Designing a minibinder against an alphaproteobacterial ferric uptake regulation protein

The target is the ferric uptake regulation protein from Alphaproteobacteria: MAATFPTPDHDHARCSAAVLAHAEAVCKERHERLTPMRRQVLTILADSHKPLGAYEIMELAAPDGPRPAPITVYRALDFLMAQGLVHRIESRNAFLACAHRHASGALVAFLICDRCGTVGEAPATAISEAIGSAAAAMGFSPKISVIEVTGLCAHCRDA

The starting binder is: MSVEEFLELLRKKFEIFKKMWYERFGENYSDAEILEAFSIDNPRLKRQNPEAFKKLVEEVKKAQ

Predicted starting complex, target first:
């Protein structure tokens, strides 16, 4: 399926179910536990149209009761990032549930709408190749590439 | 920036992070716990100078 930029009002419940099913499979395969806190944090992120900071996650985790201990939320995020189930959006100091099952080592470009905050994940194969060529020409060996692009999504541009 | 200059920058950022932490969550957390959260919330700083970050971790552990 060709990737399209998500809208703020698309069916998050269906997307969230797919994200959680994948997380269950990944954890089972790796003999890891998707503990209640890890599941809750991932669900909150998967239900959101935009990346969320740790504080926002804590607020959403306890709408009617005591908030979770902040360190347990941070530890859940660390685990989820280690499993590739959550991405860090560095320009927003925020976290995003992984929407796609990426090929191992594949570079992803994050397309961030300035108006609504929605993030699209674009395959970056051509960009990765260009970066590799430029780096090789300079005798540089890349370790980590982070590609975040800001702009306007079609929804916000057409509204 | 030297390791020591970056370490001084990290100390200042960690102190600010701790102050905000105390204001939001209270003071019943060890510096080691707060540093763990700081590390998770600031991966770019850790990548920029892993040696300086390691020294900060050691400083916090020794102070405990």
């Amino acid at each position: 399926m060709a990737a399209t930029f998500p809208t703020p009002d698309h069916d998050h419940a269906r997307c969230s179910a797919a994200v959680l099913a994948h997380a269950e499979a990944v954890c089972k395969e790796r003999h890891e536990r998707l503990t209640p806190m890890r599941r809750q944090v991932l669900t909150i992120l998967a239900d959101s149209h935009k990346p969320l900071g740790a504080y926002e996650i804590m607020e959403l985790a306890a709408p009617d009761g005591p908030r979770p201990a902040p360190i347990t939320v941070y530890r859940a995020l660390d685990f989820l990032m280690a499993q590739g189930l959550v991405h860090r959006i560095e320009s927003r100091n925020a976290f995003l549930a992984c929407a796609h099952r990426h090929a191992s080592g594949a570079l992803v470009a994050f397309l961030i709408c300035d108006r609504c905050g929605t993030v699209g994940e674009a395959p970056a194969t051509a960009i990765s190749e260009a970066i590799g060529s430029a780096a090789a020409a300079m005798g540089f060996s890349p370790k980590i590439s982070v590609i975040e692009v800001t702009g306007l999504c079609a929804h916000c541009r057409d509204a | 920036m030297s390791v020591e200059e970056f370490l001084e920058l990290l100390r200042k950022k960690f102190e600010i992070f701790k102050k905000m932490w105390y204001e939001r969550f209270g003071e019943n957390y060890s510096d080691a716990e707060i540093l763990e959260a700081f590390s998770i919330d600031n991966p770019r700083l850790k990548r920029q100078n892993p040696e300086a970050f390691k020294k900060l971790v050691e400083e916090v552990k020794k102070a405990q």

Every structure here is modeled, and every effect on binding is a prediction drawn from those models, not a measurement.

Round 1. Predicted affinity following E33G turns out far lower. E33, in the binder's second helix, only grazes the target's I71, yet with glycine there the model cannot place the binder with confidence. So light a contact hardly explains the loss. Glycine makes helices less stable, so the damage may be to the binder's own shape. The starting design remains the incumbent.

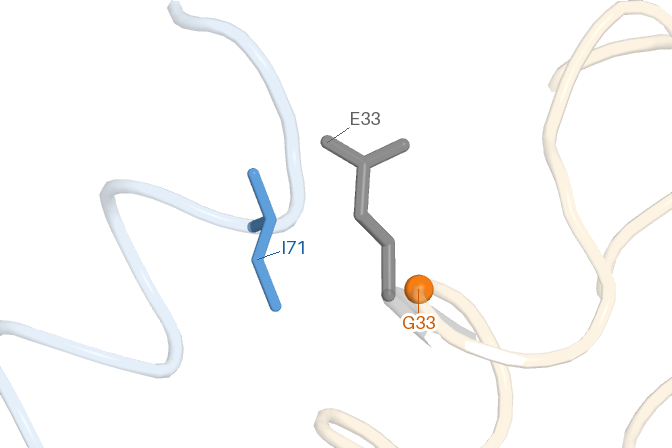
E33G beside the target's I71, with the old side chain in gray, the new one in orange and target residues in blue. Throughout, dashed lines are the polar contacts of just the one model drawn; the text follows the consensus of the predictions, so the two can differ.

Round 2. The D41E change is predicted to help binding. D41, also in the second helix, rests against the target's Y74 and holds its R88 through a salt bridge and a backbone hydrogen bond. Glutamate keeps all of this and adds a hydrogen bond to Y74, probably because its extra carbon extends the acid's reach. The binder's E33, I40 and P43 also settle against the target's I71, F95 and E90, respectively, while its E36 stops packing against R75. D41E joins the incumbent.

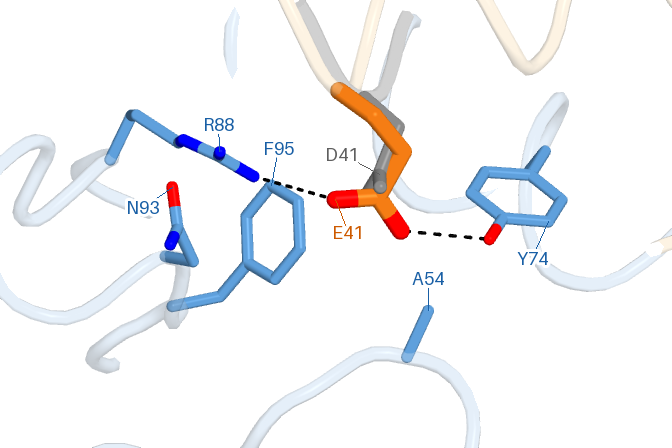
D41E with the target's A54, Y74, R88, N93 and F95.

Round 3. With R24K, the binder is predicted to bind about as before. Arginine and lysine at this first-helix position both lie against the target's Y55. Each offers a long carbon stem with a positive tip, so the swap seems to change little. The incumbent keeps R24.

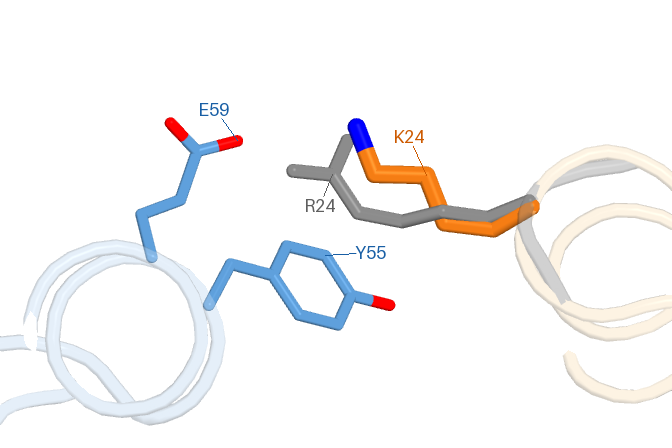
R24K with the target's Y55 and E59.

Round 4. For the W21L variant, we'd expect binding to be much weaker than the incumbent's. The tryptophan, in the first helix, covers the target's P70 and Y74. Leucine retains P70 and touches Y55 but gives up Y74. The binder's F17 now meets Y74, while its E41 loses the backbone hydrogen bond to the target's R88. A broad aromatic ring apparently supports this interface in a way the smaller leucine cannot, and W21 stays.

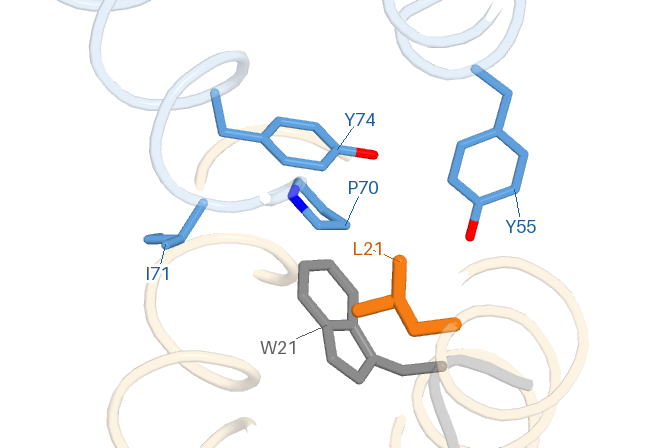
W21L with the target's Y55, P70, I71 and Y74.

Round 5. Modeled affinity following I40F comes out far lower. I40, in the second helix, sits against the target's Y74, D78 and F95. Phenylalanine keeps those, reaches L77 and M81, and forms a backbone hydrogen bond to R88. Next door, however, the binder's E41 loses both its salt bridge and its backbone hydrogen bond to R88, picking up a hydrogen bond to the target's N93. The ring may be too bulky, gaining surface at its neighbor's expense. It is not kept.

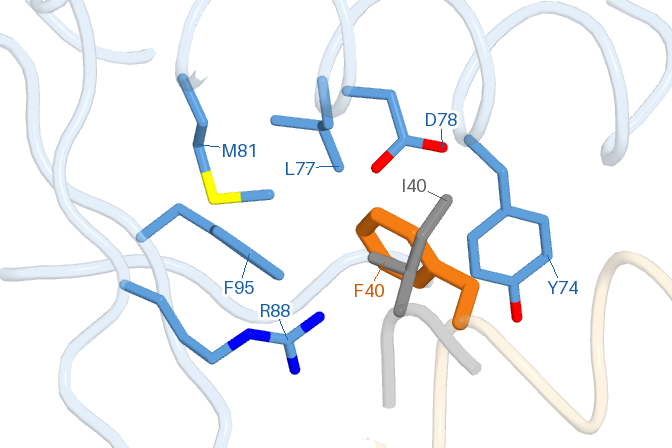
I40F with the target's Y74, L77, D78, M81, R88 and F95.

Round 6. The I40K change is predicted to hurt binding badly. Isoleucine's contacts with the target's Y74, D78 and F95 give way to a complex the model cannot resolve reliably. Lysine might seem a natural partner for D78, but it would also put a charge among aromatic rings, which is likely costly. I40 stays.

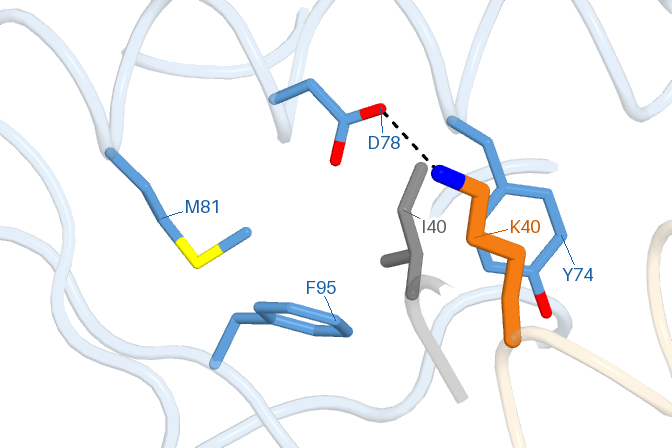
I40K with the target's Y74, D78, M81 and F95.

Round 7. Given E41L, the binder is expected to bind much less readily. Leucine packs against the target's Y74 and R88 and preserves the backbone hydrogen bond to R88. It cannot make the salt bridge to R88 or the side-chain hydrogen bond to Y74, and both disappear. This suggests that filling the space is not enough here, and the incumbent keeps its glutamate.

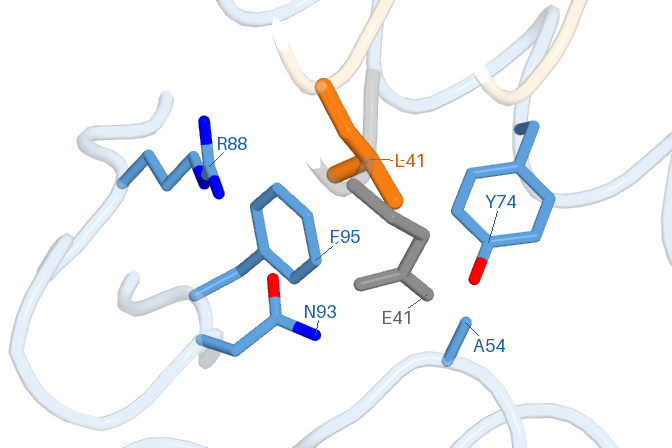
E41L with the target's A54, Y74, R88, N93 and F95.

Round 8. For the R24Y variant, we'd expect weaker binding than the incumbent's. Tyrosine leans on the target's Y55 just as arginine does, and nothing else changes in the contacts, so they do not explain the drop. A rigid ring may simply fit this spot less comfortably. R24 remains.

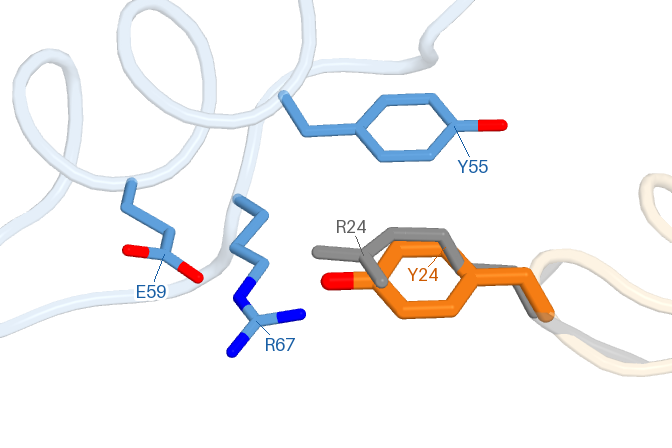
R24Y with the target's Y55, E59 and R67.

Round 9. Computed affinity following E41R turns out far lower. Where glutamate bonds to the target's Y74 and R88, arginine leaves no trustworthy binding mode. The substitution replaces a salt bridge with like charges facing each other, so repulsion from R88 is a plausible cause. It is discarded.

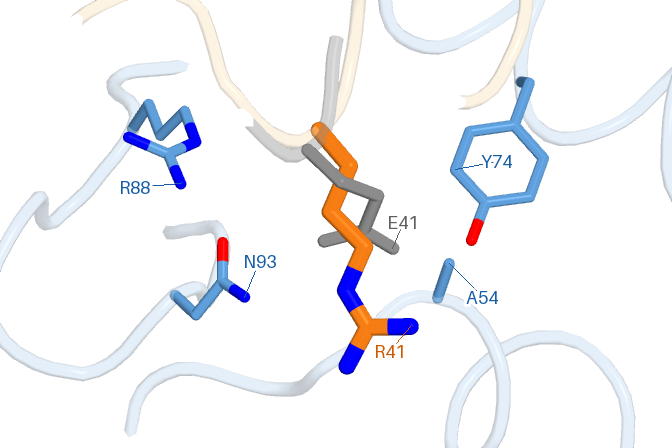
E41R with the target's A54, Y74, R88 and N93.

Round 10. The R24I change is predicted to be roughly neutral for binding. Isoleucine maintains the contact with the target's Y55 despite being shorter and uncharged. Together with the lysine and tyrosine results, this suggests that Y55 is content with an aliphatic surface and needs no positive charge. The incumbent is unchanged.

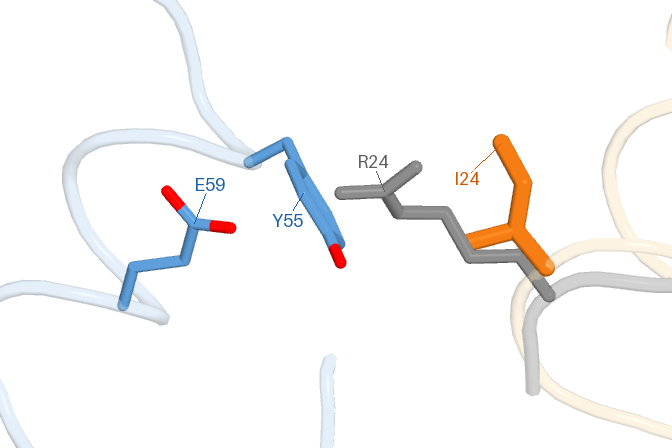
R24I with the target's Y55 and E59.

Round 11. Carrying E33V, the binder is predicted to bind far less readily. Valine touches the target's I71, as glutamate does, but the binder's I40 loses the target's F95 and its P43 loses E90. Valine is a relatively poor helix former, and a small shift of the second helix could account for these distant changes. E33 stays.

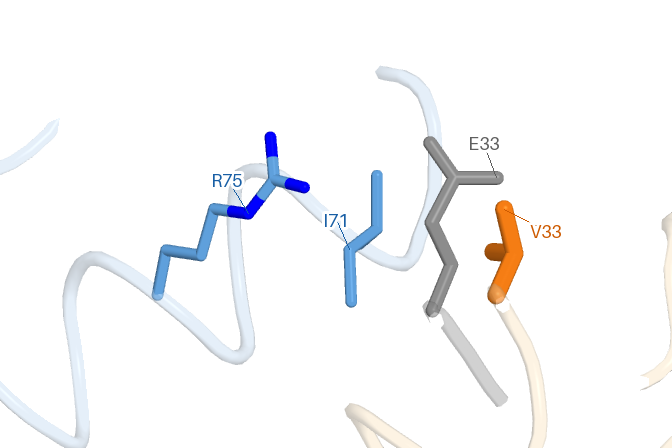
E33V with the target's I71 and R75.

Round 12. For the E33L variant, we'd expect much weaker binding than the incumbent's. Leucine also keeps the contact with the target's I71, and the same contacts with its F95 and E90 vanish. Leucine suits helices well, so helix stability cannot be the whole story at this position. Glycine, valine and leucine all remove a negative charge near the target's R75, which may matter, though no salt bridge from E33 is seen. The glutamate is retained.

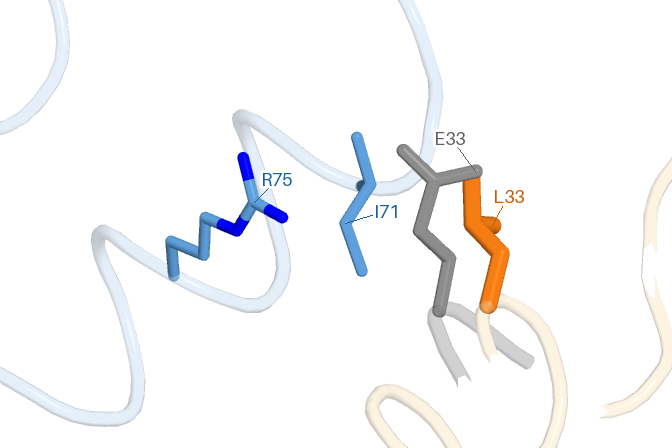
E33L with the target's I71 and R75.

Round 13. Predicted affinity following P43A ends up far lower. P43, in the binder's third helix, presses against the target's E90, whereas alanine makes no lasting contact. The binder's E33 and I40 also let go of the target's I71 and F95, although its E36 regains packing with R75. Proline's ring probably both supplies surface and fixes the backbone where this helix begins. P43 stays.

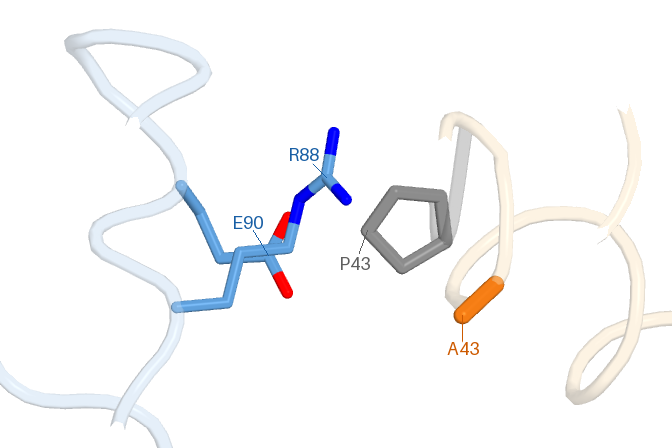
P43A with the target's R88 and E90.

Round 14. The R44L change is expected to help binding. R44, in the third helix, forms a salt bridge with the target's E90. Leucine gives that up, packs against E90 instead, and reaches the target's I144 and V146. Covering these nonpolar loop residues seems worth more than the charge pair. The binder's E36 regains packing with the target's R75, while the contacts of E33, I40 and P43 with the target's I71, F95 and E90 drop away, so losing those need not be harmful in itself. The incumbent now carries D41E/R44L.

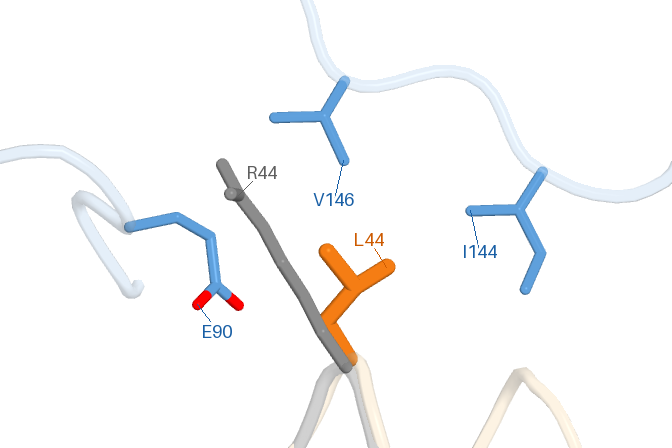
R44L with the target's E90, I144 and V146, the old binder overlaid on the new pose.

Round 15. With E36K, the binder is predicted to bind less readily. E36, in the second helix, packs against the target's I71 and R75 and forms a salt bridge with R75. Lysine keeps I71 but abandons R75 for a salt bridge with the target's D78, and the binder's E33 and I40 recover their contacts with I71 and F95. The new pairing appears to be a poorer one, perhaps because it leaves a positive charge near R75. E36 stays.

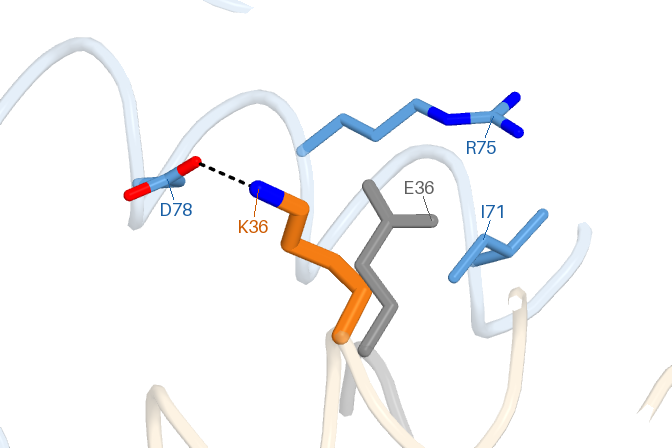
E36K with the target's I71, R75 and D78.

Round 16. For the E41M variant, we'd expect binding to be far weaker than the incumbent's. Methionine lies against the target's Y74 and F95 and keeps the backbone hydrogen bond to R88. As with leucine, the salt bridge to R88 and the hydrogen bond to Y74 are gone, and the binder's P43 also slips off R88. Flexible nonpolar packing seems no replacement for the acid, so E41 stays.

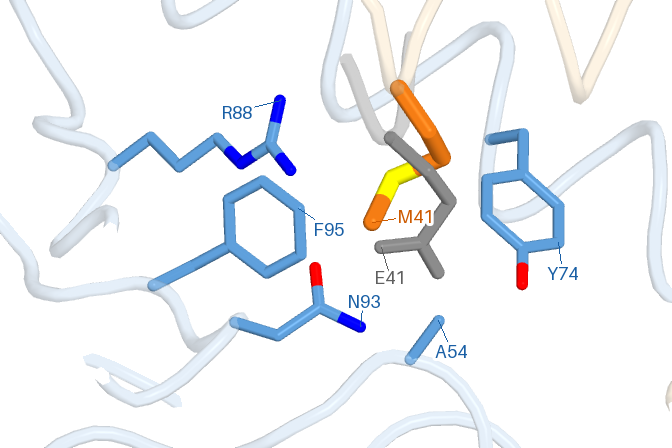
E41M with the target's A54, Y74, R88, N93 and F95.

Round 17. Modeled affinity following K54Q is essentially unchanged. The position lies in the binder's fourth helix, and neither lysine nor glutamine makes a persistent contact with the target. Exchanging helix-friendly polar residues away from the interface would be expected to do little. The incumbent keeps K54.

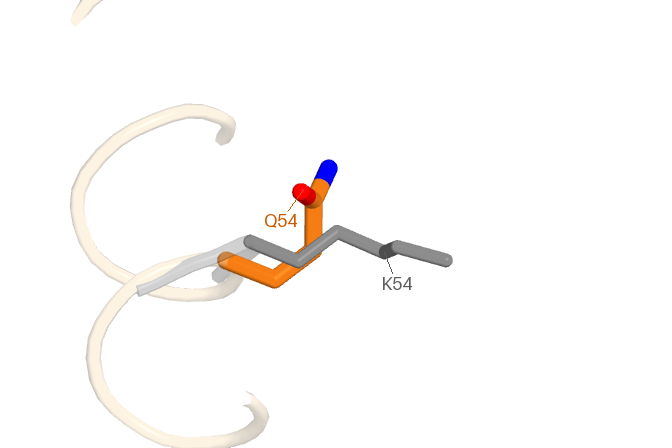
K54Q, with no target residue near enough to be drawn.

Round 18. The E41L change, now made alongside L44, is predicted to hurt binding severely. Glutamate's bonds to the target's Y74 and R88 are removed, and this time the model finds no convincing pose at all. The nonpolar contacts at position 44 apparently cannot make up for the missing acid. The substitution is again set aside.

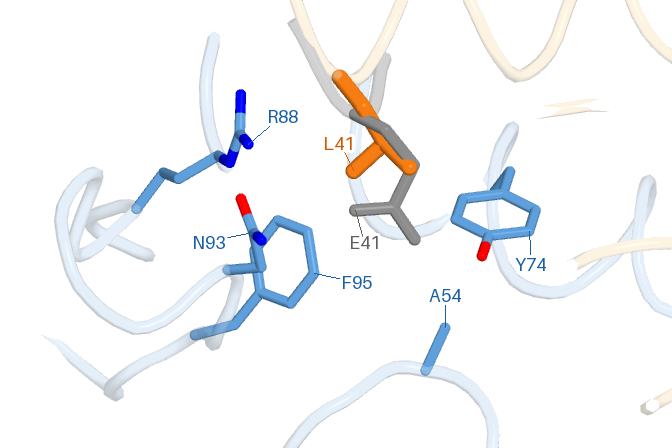
E41L with the target's A54, Y74, R88, N93 and F95.

Round 19. Given I40V, the binder is predicted to bind more readily. In the incumbent, I40 touches the target's Y74 and D78. Valine, though a carbon smaller, keeps both and adds L77 and F95. The binder's E36 stops packing against the target's R75 but holds its salt bridge. A smaller side chain may let the helix sit closer, and unlike phenylalanine it leaves the bonds from E41 to the target's R88 intact. I40V joins the incumbent.

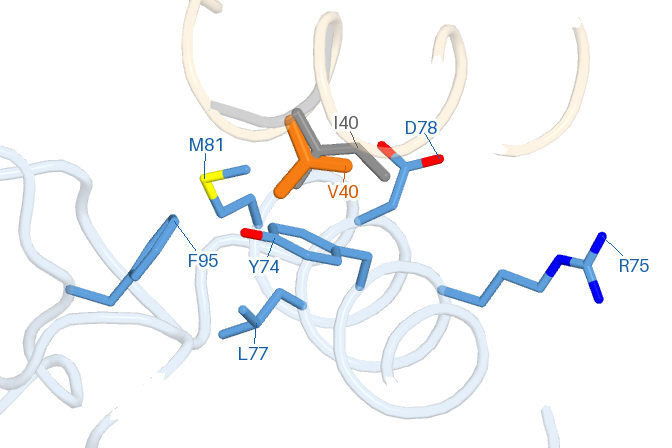
I40V with the target's Y74, R75, L77, D78, M81 and F95.

The best design is I40V/D41E/R44L, which has a confidently modeled interface and is predicted to bind far better than the starting binder. Its sequence is: MSVEEFLELLRKKFEIFKKMWYERFGENYSDAEILEAFSVENPLLKRQNPEAFKKLVEEVKKAQ

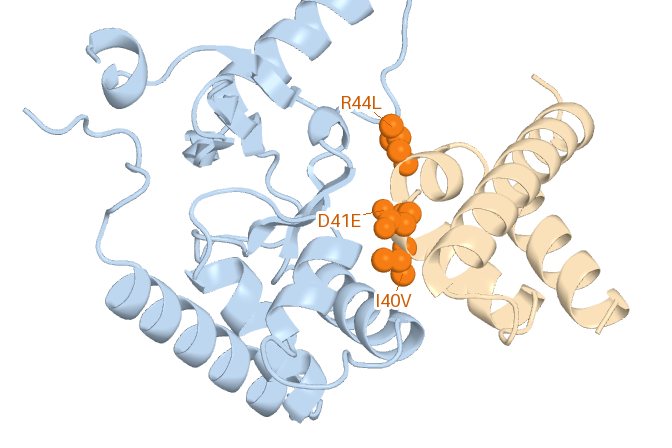
The whole final complex, with the target in pale blue, the binder in pale orange and the side chains that differ from the start as orange spheres.

The predictions favor a binder that surrounds the target's Y74, as W21, A37, V40 and E41 do here. Position 21 does far better with tryptophan than with leucine, covering the target's P70 alongside the binder's F25 and Y29. Position 40 favors a small nonpolar side chain that fits among the target's Y74, L77, D78 and F95, with phenylalanine and lysine to be avoided.

The models also favor acids opposite the target's arginines. Glutamate at binder position 41 pairs with R88 and hydrogen-bonds to Y74, outperforming aspartate, while nonpolar or positive replacements fare much worse. Glutamate at 36 pairs with R75 and is preferred to lysine. The binder's E33 is best left alone too, although its contacts do not reveal why.

In the third helix, the predictions favor proline at 43 and a leucine at 44 that reaches the target's I144 and V146, even at the price of a salt bridge with E90. There is more freedom at binder position 24, where arginine, lysine and isoleucine serve about equally against the target's Y55 but tyrosine does worse, and at position 54, which lies away from the interface.